# Mutating a minibinder against the UPF0102 protein Athens071426_111

The site on the bacterial UPF0102 protein Athens071426_111 posed a mixed chemical problem. A binder had to satisfy the backbone hydrogen bonds of an exposed strand while covering aliphatic and aromatic side chains interspersed with polar and charged ones. All structures and binding outcomes described here were computed, not measured.

Target sequence: MTNNLEVGQLGENIACLYLKNHKYKIIERNYRQPWGELDIVAKNPEGILVFVEVKTLCDSNSSGLTPEENLTKSKLTKLKRTMSLYAGSYPELVHQQKGYRLDLIAITIPNKIISGAEIELTKLYKNCVINYYENI

Starting 67-residue binder: QPLSDDEIYRRARRDALQQLAVSRAADGDPPSEAEVEARAAYVRVYLRLSGGRHHQYTADNEDRRRQ

In silico complex, binder last:
């Protein structure tokens, strides 16, 4: 039985692979402060600082996303504040004309893979559907 | 240009069905309309926030919904 921590870690690993395949440069993962958290901090191919929120979806019972899992206005506000504080702390990472942005990546993982034996990351990546939303 | 409400609803339903199909793979049971709507409601939020700047990857699909 795979626990929820391992599912979230798999989703984040898939997200990083997706970003690297699209020529993003990962700066750090799991930035955590008392005022907020950022899943992935990266630069896109144009040198723009991009914060990527990761949502991992695996649901054979179709419970789907709960209201707490949805990106509410409150969660979005908190994310944007945390991003702003990060950018203020590392101004050298911020593109002077294009700034920074928040993206969201939703990764749907087949439920059988979750309940089965461990699987190679690249094979898992090929069995997911990934939906990437820019500049939310 | 922002997507129309009709386009947002249509895209979100299609994407919700695809996501549920991937989650369930070969396990067979079709999702209920309640399950589709629950997933689609969240996809609509993402589509509105991004203004339709959306990219999809699957192993069987090189031509994503970037049009």
């Amino acid at each position: 039985m795979t626990n929820n921590l391992e599912v979230g870690q798999l989703g984040e690993n898939i997200a990083c692979l997706y970003l690297k395949n699209h020529k993003y440069k990962i700066i750090e993962r799991n930035y955590r402060q008392p005022w907020g958290e950022l899943d992935i901090v990266a630069k896109n191919p144009e040198g723009i600082l991009v914060f990527v929120e990761v949502k991992t979806l695996c649901d054979s019972n179709s419970s789907g996303l709960t209201p707490e899992e949805n990106l509410t206005k409150s969660k979005l506000t908190k994310l944007k504040r945390t991003m702003s504080l990060y950018a203020g702390s590392y101004p050298e990472l911020v593109h002077q004309q294009k700034g920074y942005r928040l993206d969201l990546i939703a990764i749907t993982i087949p439920n059988k893979i979750i309940s089965g034996a461990e699987i190679e990351l690249t094979k898992l990546y090929k069995n997911c559907v990934i939906n990437y939303y820019e500049n939310i | 240009q922002p997507l129309s409400d009709d386009e947002i609803y249509r895209r979100a339903r299609r994407d919700a069905l695809q996501q549920l199909a991937v989650s369930r793979a070969a396990d067979g049971d079709p999702p209920s309309e309640a399950e589709v709507e629950a997933r689609a409601a969240y996809v609509r939020v993402y589509l509105r926030l991004s203004g339709g700047r959306h990219h999809q990857y699957t192993a069987d699909n090189e031509d994503r919904r970037r049009q």

The starting binder paired a short strand with target residues Ile130 to Glu134 and laid two helices on the neighbouring surface. In each round, a script mutated the parent sequence, meaning the best design up to that point.

## Round 1: D27W/L49M

Binder Asp27, in the first helix, formed a salt bridge with target Lys112, and binder Leu49, in the second, touched target Leu76 and Ile136. Introducing D27W/L49M sharply lowered predicted affinity. The variant could not be placed reliably on the target, and the effects of the two mutations could not be separated.

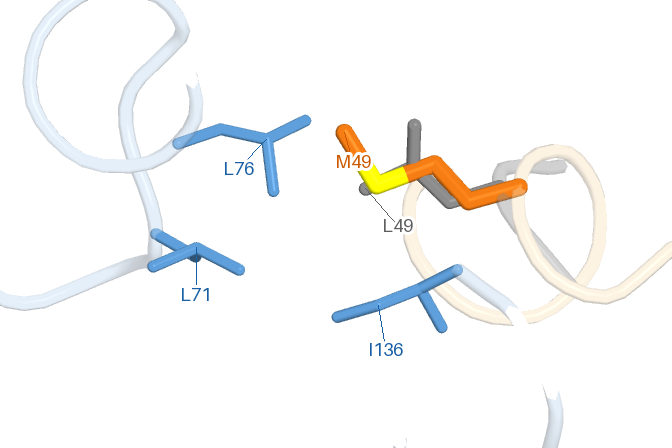
L49M is shown near target Leu71, Leu76 and Ile136, with the old side chain gray, the new one orange and target residues blue. Only one of the repeated predictions is pictured each time, with dashes for its possible hydrogen bonds; the description keeps to bonds found in a majority of the models.

## Round 2: Y57W

Tyr57, on the binder strand, lay against target Tyr18, Tyr125 and Ile130 and shared a backbone hydrogen bond with Ile130. The Y57W variant was predicted to bind more strongly and became the parent sequence. Tryptophan kept the same contacts, so its larger ring probably covered this hydrophobic patch more fully.

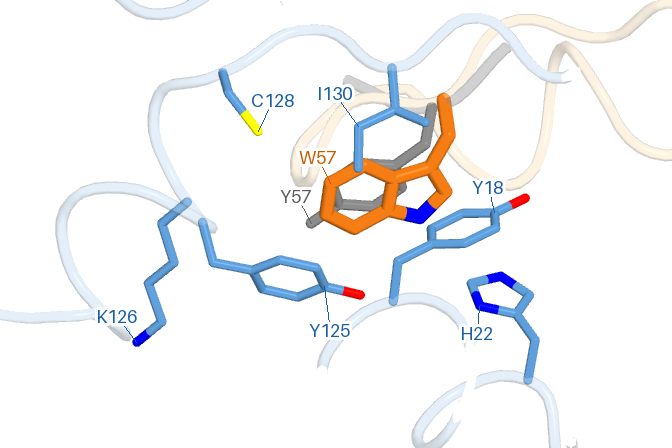
Y57W is shown among target Tyr18, His22, Tyr125 and Ile130.

## Round 3: Y42T

In the new parent, Tyr42 of the binder's second helix rested on target Pro67. The modelled grip of the Y42T variant tightened, and the mutation was carried forward. Threonine contacted target Leu65 instead, suggesting that a compact side chain fitted more easily beside this loop.

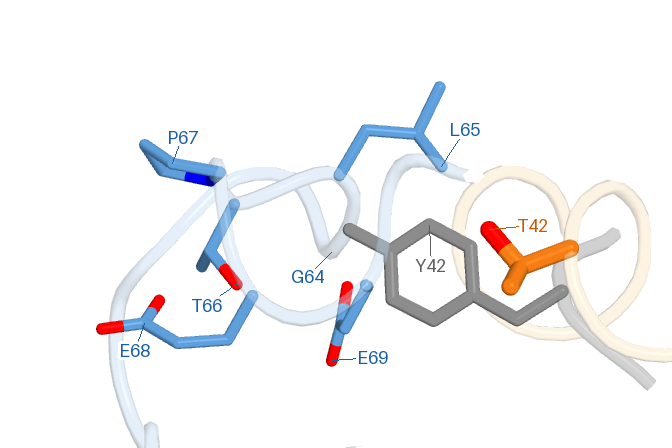
Y42T is shown beside target Leu65, Thr66 and Pro67.

## Round 4: Y46F

Binder Tyr46, one helical turn along, touched target Leu104 and Tyr133 and hydrogen-bonded to the backbone of target Glu69. Essentially no effect on affinity was predicted for Y46F, and it was not retained. Phenylalanine kept both packing partners and added target Ala106, while binder Arg39 gained a hydrogen bond and binder Leu49 left target Leu76. The hydroxyl appeared dispensable.

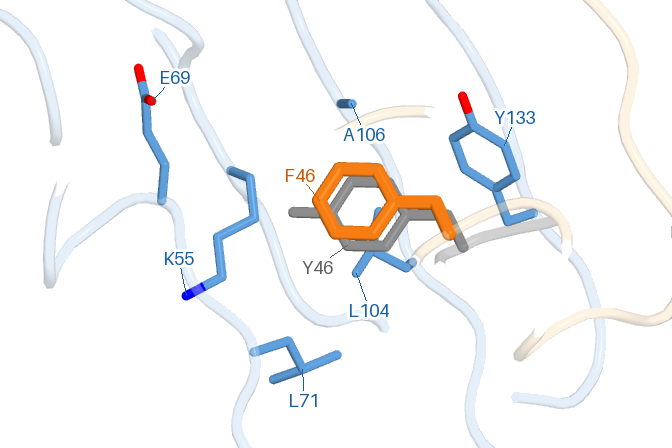
Y46F is shown with target Glu69, Leu104, Ala106 and Tyr133.

## Round 5: Q56H

Gln56, on the binder strand, contacted target Val129 and hydrogen-bonded to target Asn131. Introducing Q56H lowered predicted affinity. Histidine preserved the hydrogen bond but lost the Val129 contact, perhaps because its ring could not follow the path of glutamine's flexible chain. New contacts between binder His55 and target Glu134 did not compensate.

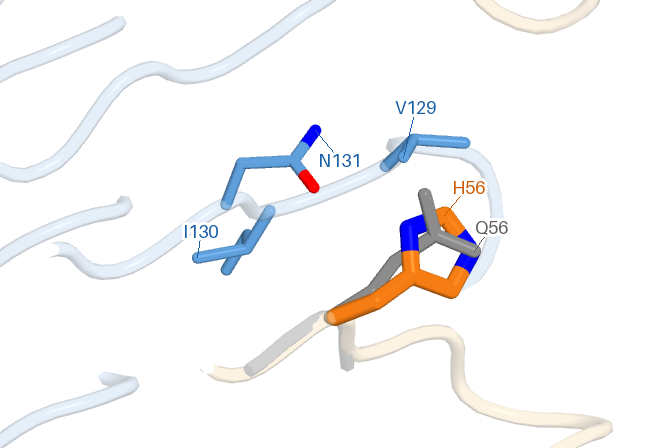
Q56H is shown with target Val129, Ile130 and Asn131.

## Round 6: V22F

Val22, in the binder's first helix, sat against target Thr108, Pro110 and Val129. The V22F variant was expected to bind about as strongly as the parent sequence, which was kept. The ring gave up target Thr108 but reached Asn127 and Cys128, apparently an even exchange.

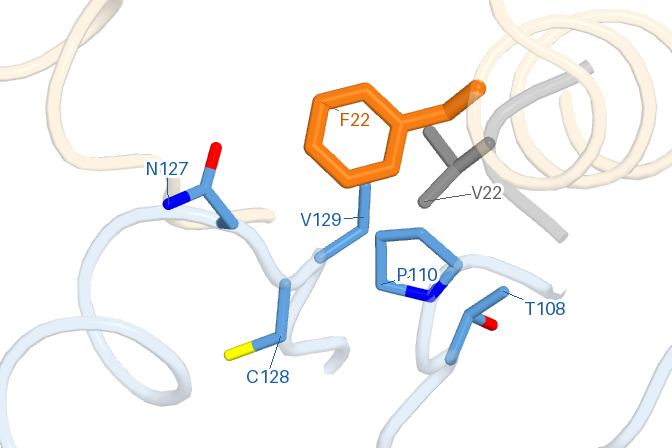
V22F is shown with target Thr108, Pro110, Asn127, Cys128 and Val129.

## Round 7: R53L

Binder Arg53, in the loop before the strand, made a backbone-to-backbone hydrogen bond with target Glu134. The computed grip of the R53L variant loosened. That bond survived, so the contacts did not explain the loss, although a positive charge may have been useful near the glutamate.

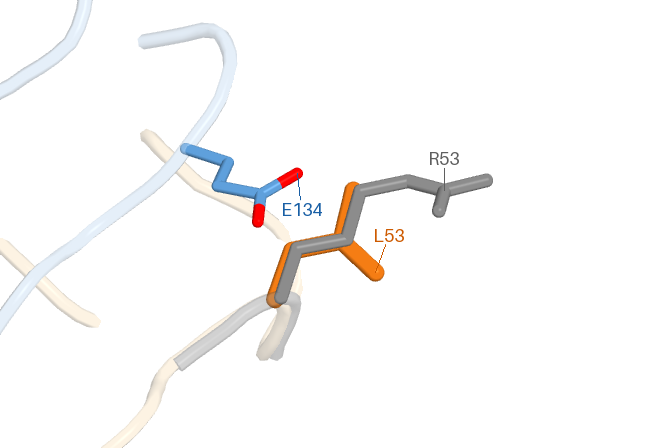
R53L is shown next to target Glu134.

## Round 8: L49K/S50N

Late in the binder's second helix, Leu49 touched target Leu76 and Ile136, and Ser50 touched target Tyr133. The predicted effect of L49K/S50N on affinity was strongly detrimental. No dependable bound arrangement emerged. Placing a charge against aliphatic side chains was a plausible cause, but the larger asparagine could also have contributed.

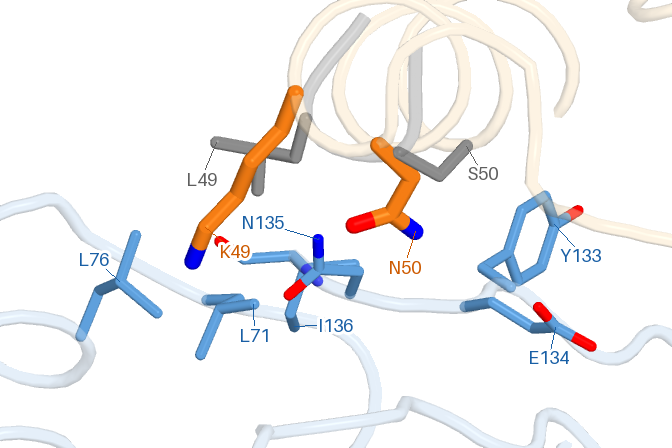
L49K/S50N is overlaid on the parent's pose near target Leu76, Tyr133 and Ile136.

## Round 9: Q19H/L47I

Gln19, in the binder's first helix, only grazed target Leu57, Thr108 and Asn131, while Leu47, in its second, leaned on target Tyr133. Introducing Q19H/L47I greatly lowered predicted affinity. Histidine settled against Leu57 and Thr108 and hydrogen-bonded to the latter, whereas isoleucine scarcely reached Tyr133. Binder Ser23 lost its backbone pairing with target Asn111, suggesting that the local gains disturbed the fit further along the helix.

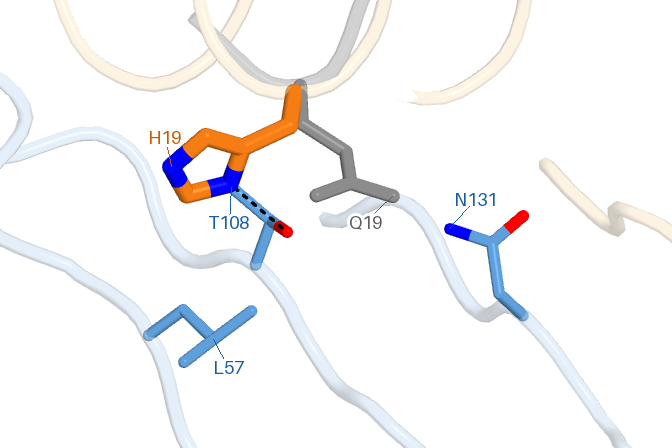
Q19H is shown with target Leu57, Thr108 and Asn131.

## Round 10: H54F

His54, on the binder strand, contacted target Asn131 and Tyr133 and hydrogen-bonded to Asn131. The H54F variant was predicted to bind far less strongly than the parent sequence. Phenylalanine retained only Tyr133, and its nonpolar ring was probably a poor neighbour for the asparagine amide.

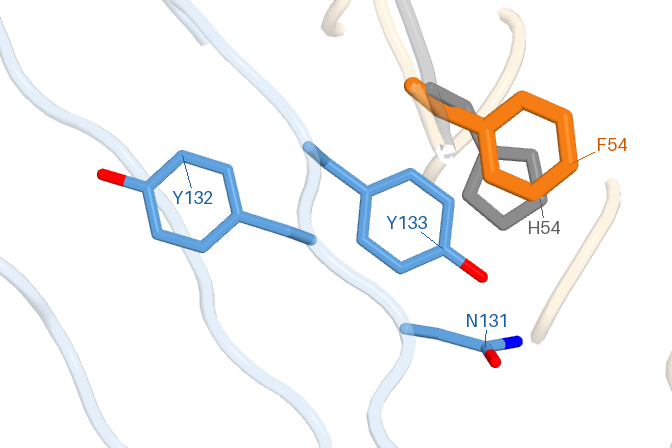
H54F is shown with target Asn131, Tyr132 and Tyr133.

## Round 11: Y46F/L47I

Binder Tyr46 bonded to the backbone of target Glu69 and touched target Leu104 and Tyr133, and binder Leu47 also touched Tyr133. The modelled grip of the Y46F/L47I variant tightened, and it became the parent sequence.

Phenylalanine held Leu104 and Tyr133, while isoleucine merely brushed Tyr133. Binder Gln19 replaced His54 as the hydrogen-bond partner of target Asn131, binder Val22 gained target Cys128, and binder Leu49 lost target Leu76. Because Y46F alone had been neutral, L47I appeared to help in this context, possibly by letting the helices settle differently.

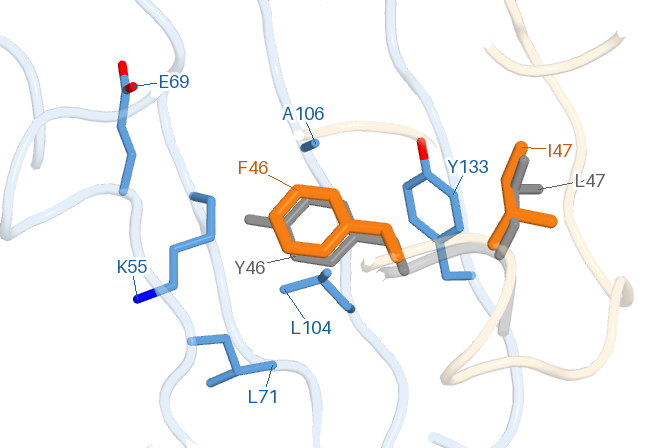
Y46F/L47I is shown with target Glu69, Leu104 and Tyr133.

## Round 12: R39F

Arg39, in the binder's second helix, lay against target Leu57. The expected effect of R39F on affinity was strongly detrimental. The ring contacted target Leu65 and Thr66 instead, and the binder's first helix lost interactions with target Thr108, Asn111 and Cys128. Those losses, or the missing charge, may have outweighed the packing gained elsewhere.

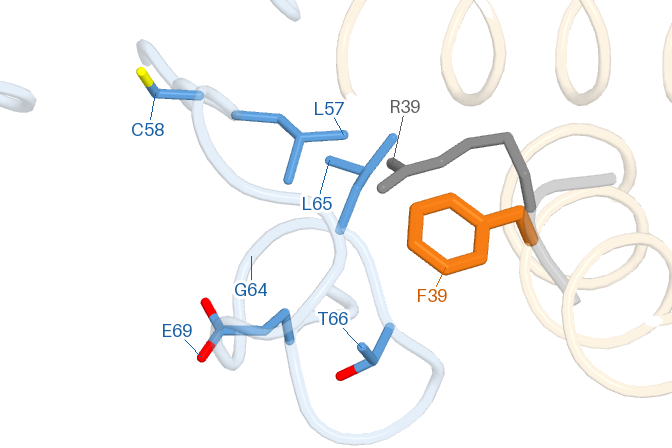
R39F is shown with target Leu57, Leu65, Thr66 and Glu69.

## Round 13: L20A/R39I

Binder Leu20, in the first helix, made marginal contact with target Asp59, and binder Arg39 touched target Leu57. Introducing L20A/R39I sharply lowered computed affinity. Alanine had no lasting contact, and isoleucine only skimmed target Leu65. Both side chains may have been too short, but neither mutation was tested alone.

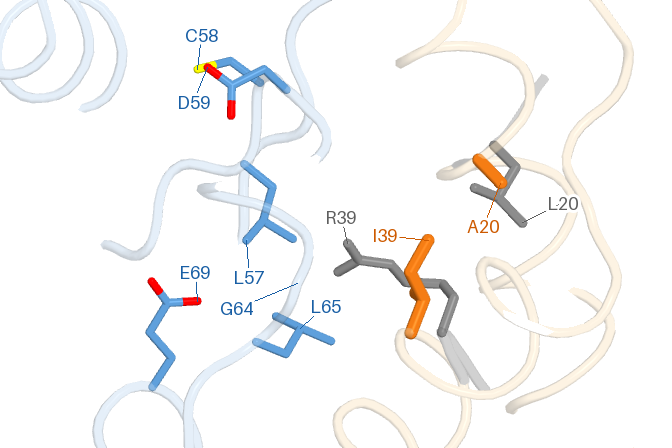
L20A/R39I is shown with target Leu57, Asp59 and Leu65.

## Round 14: D15L

Asp15, in the binder's first helix, lightly touched target Asn131. The D15L variant was predicted to bind much less strongly than the parent sequence. Leucine made only glancing contact with target Asn131 and Tyr133. The Asn131 hydrogen bond reverted from binder Gln19 to His54, and binder Val22 lost target Cys128, so aspartate may have supported the interface indirectly.

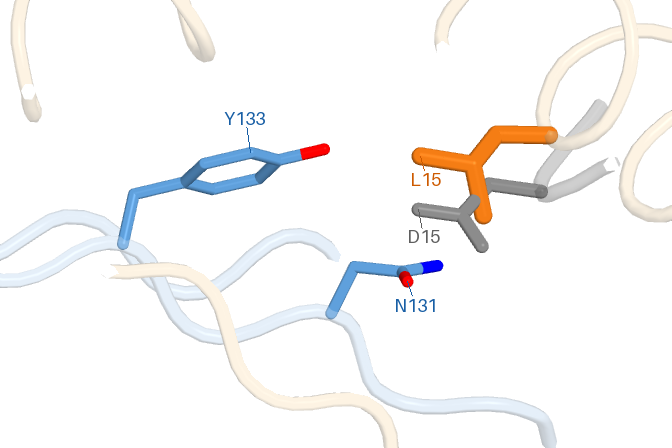
D15L is shown near target Asn131 and Tyr133.

## Round 15: R39M

The parent still placed binder Arg39 against target Leu57. The modelled grip of the R39M variant loosened greatly. Methionine preserved that contact, although binder Gln19 lost its hydrogen bond to target Asn131. Together with the other hydrophobic replacements, this suggested that arginine's charged tip mattered, though it had no evident salt bridge.

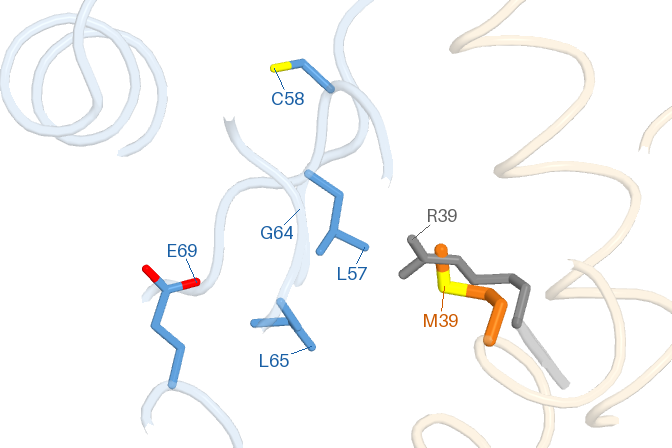
R39M is shown with target Leu57, Cys58 and Glu69.

## Round 16: R24L/A38S

Arg24, in the binder's first helix, formed a salt bridge with target Asp59, and Ala38, in its second, touched target Ser63. The predicted effect of R24L/A38S on affinity was strongly detrimental. Neither replacement held a stable contact, and the binder shifted, losing interactions with target Asn111, Cys128 and Asn131. The salt bridge may have anchored the pose, but its role was not isolated.

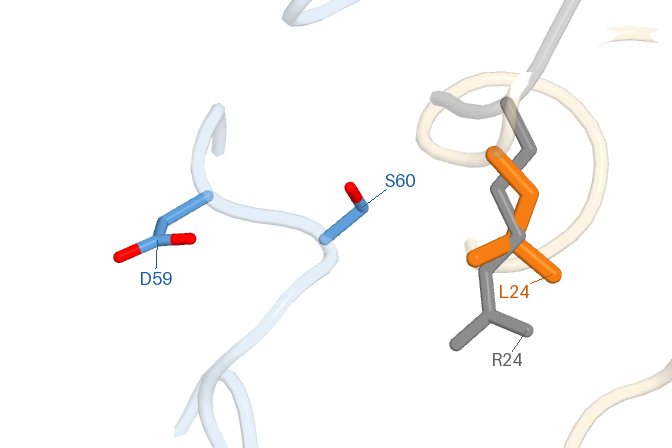
R24L is shown beside target Asp59 and Ser60.

## Round 17: V22A

Binder Val22 now contacted target Thr108, Pro110, Cys128 and Val129. Introducing V22A lowered predicted affinity. Alanine reached only Val129. Since phenylalanine had been tolerated, the position probably needed at least the bulk of valine.

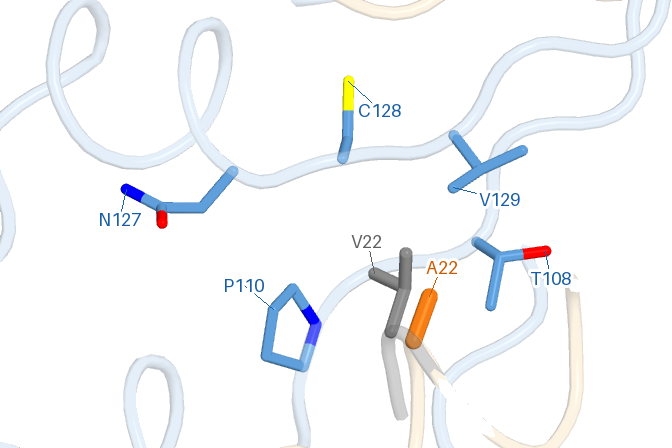
V22A is shown with target Thr108, Pro110, Cys128 and Val129.

## The design carrying Y42T/Y46F/L47I/Y57W

The best design came from round 11. Its interface was modelled with confidence, and it was predicted to bind far better than the starting binder.

Final sequence: QPLSDDEIYRRARRDALQQLAVSRAADGDPPSEAEVEARAATVRVFIRLSGGRHHQWTADNEDRRRQ

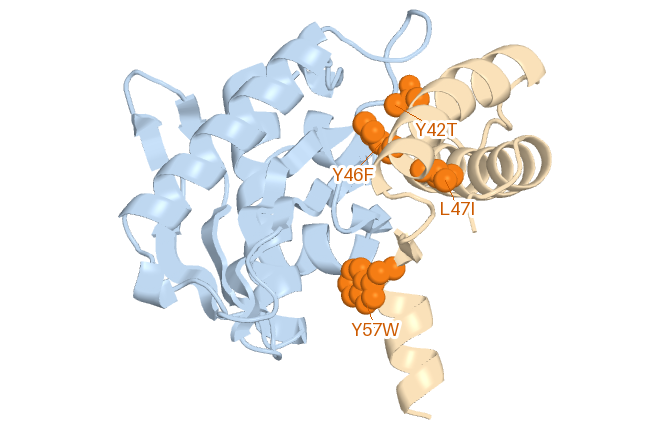
The whole complex is shown with the target pale blue, the binder pale orange and the Y42T/Y46F/L47I/Y57W side chains as orange spheres.

## What the predictions favored

The favored interface rested on backbone pairing of binder residues 53, 55 and 57 with target Glu134, Tyr132 and Ile130, and of binder Ser23 with target Asn111. Around this framework, the predictions preferred a binder with a large aromatic at 57, a compact residue at 42, and a hydrophobe at least as large as valine at 22. The ring at 46 needed no hydroxyl and did best with isoleucine at 47.

The predictions also favored keeping binder Asp15, Arg39, Arg53 and His54, where each hydrophobic replacement was costly even when the direct contacts looked modest, and glutamine over histidine at 56. Paired mutations gave less specific support for keeping binder Leu49 near target Ile136, binder Arg24 opposite target Asp59, and binder Gln19. The main thing to avoid was trading the polar and charged residues around the hydrophobic contacts for more nonpolar surface.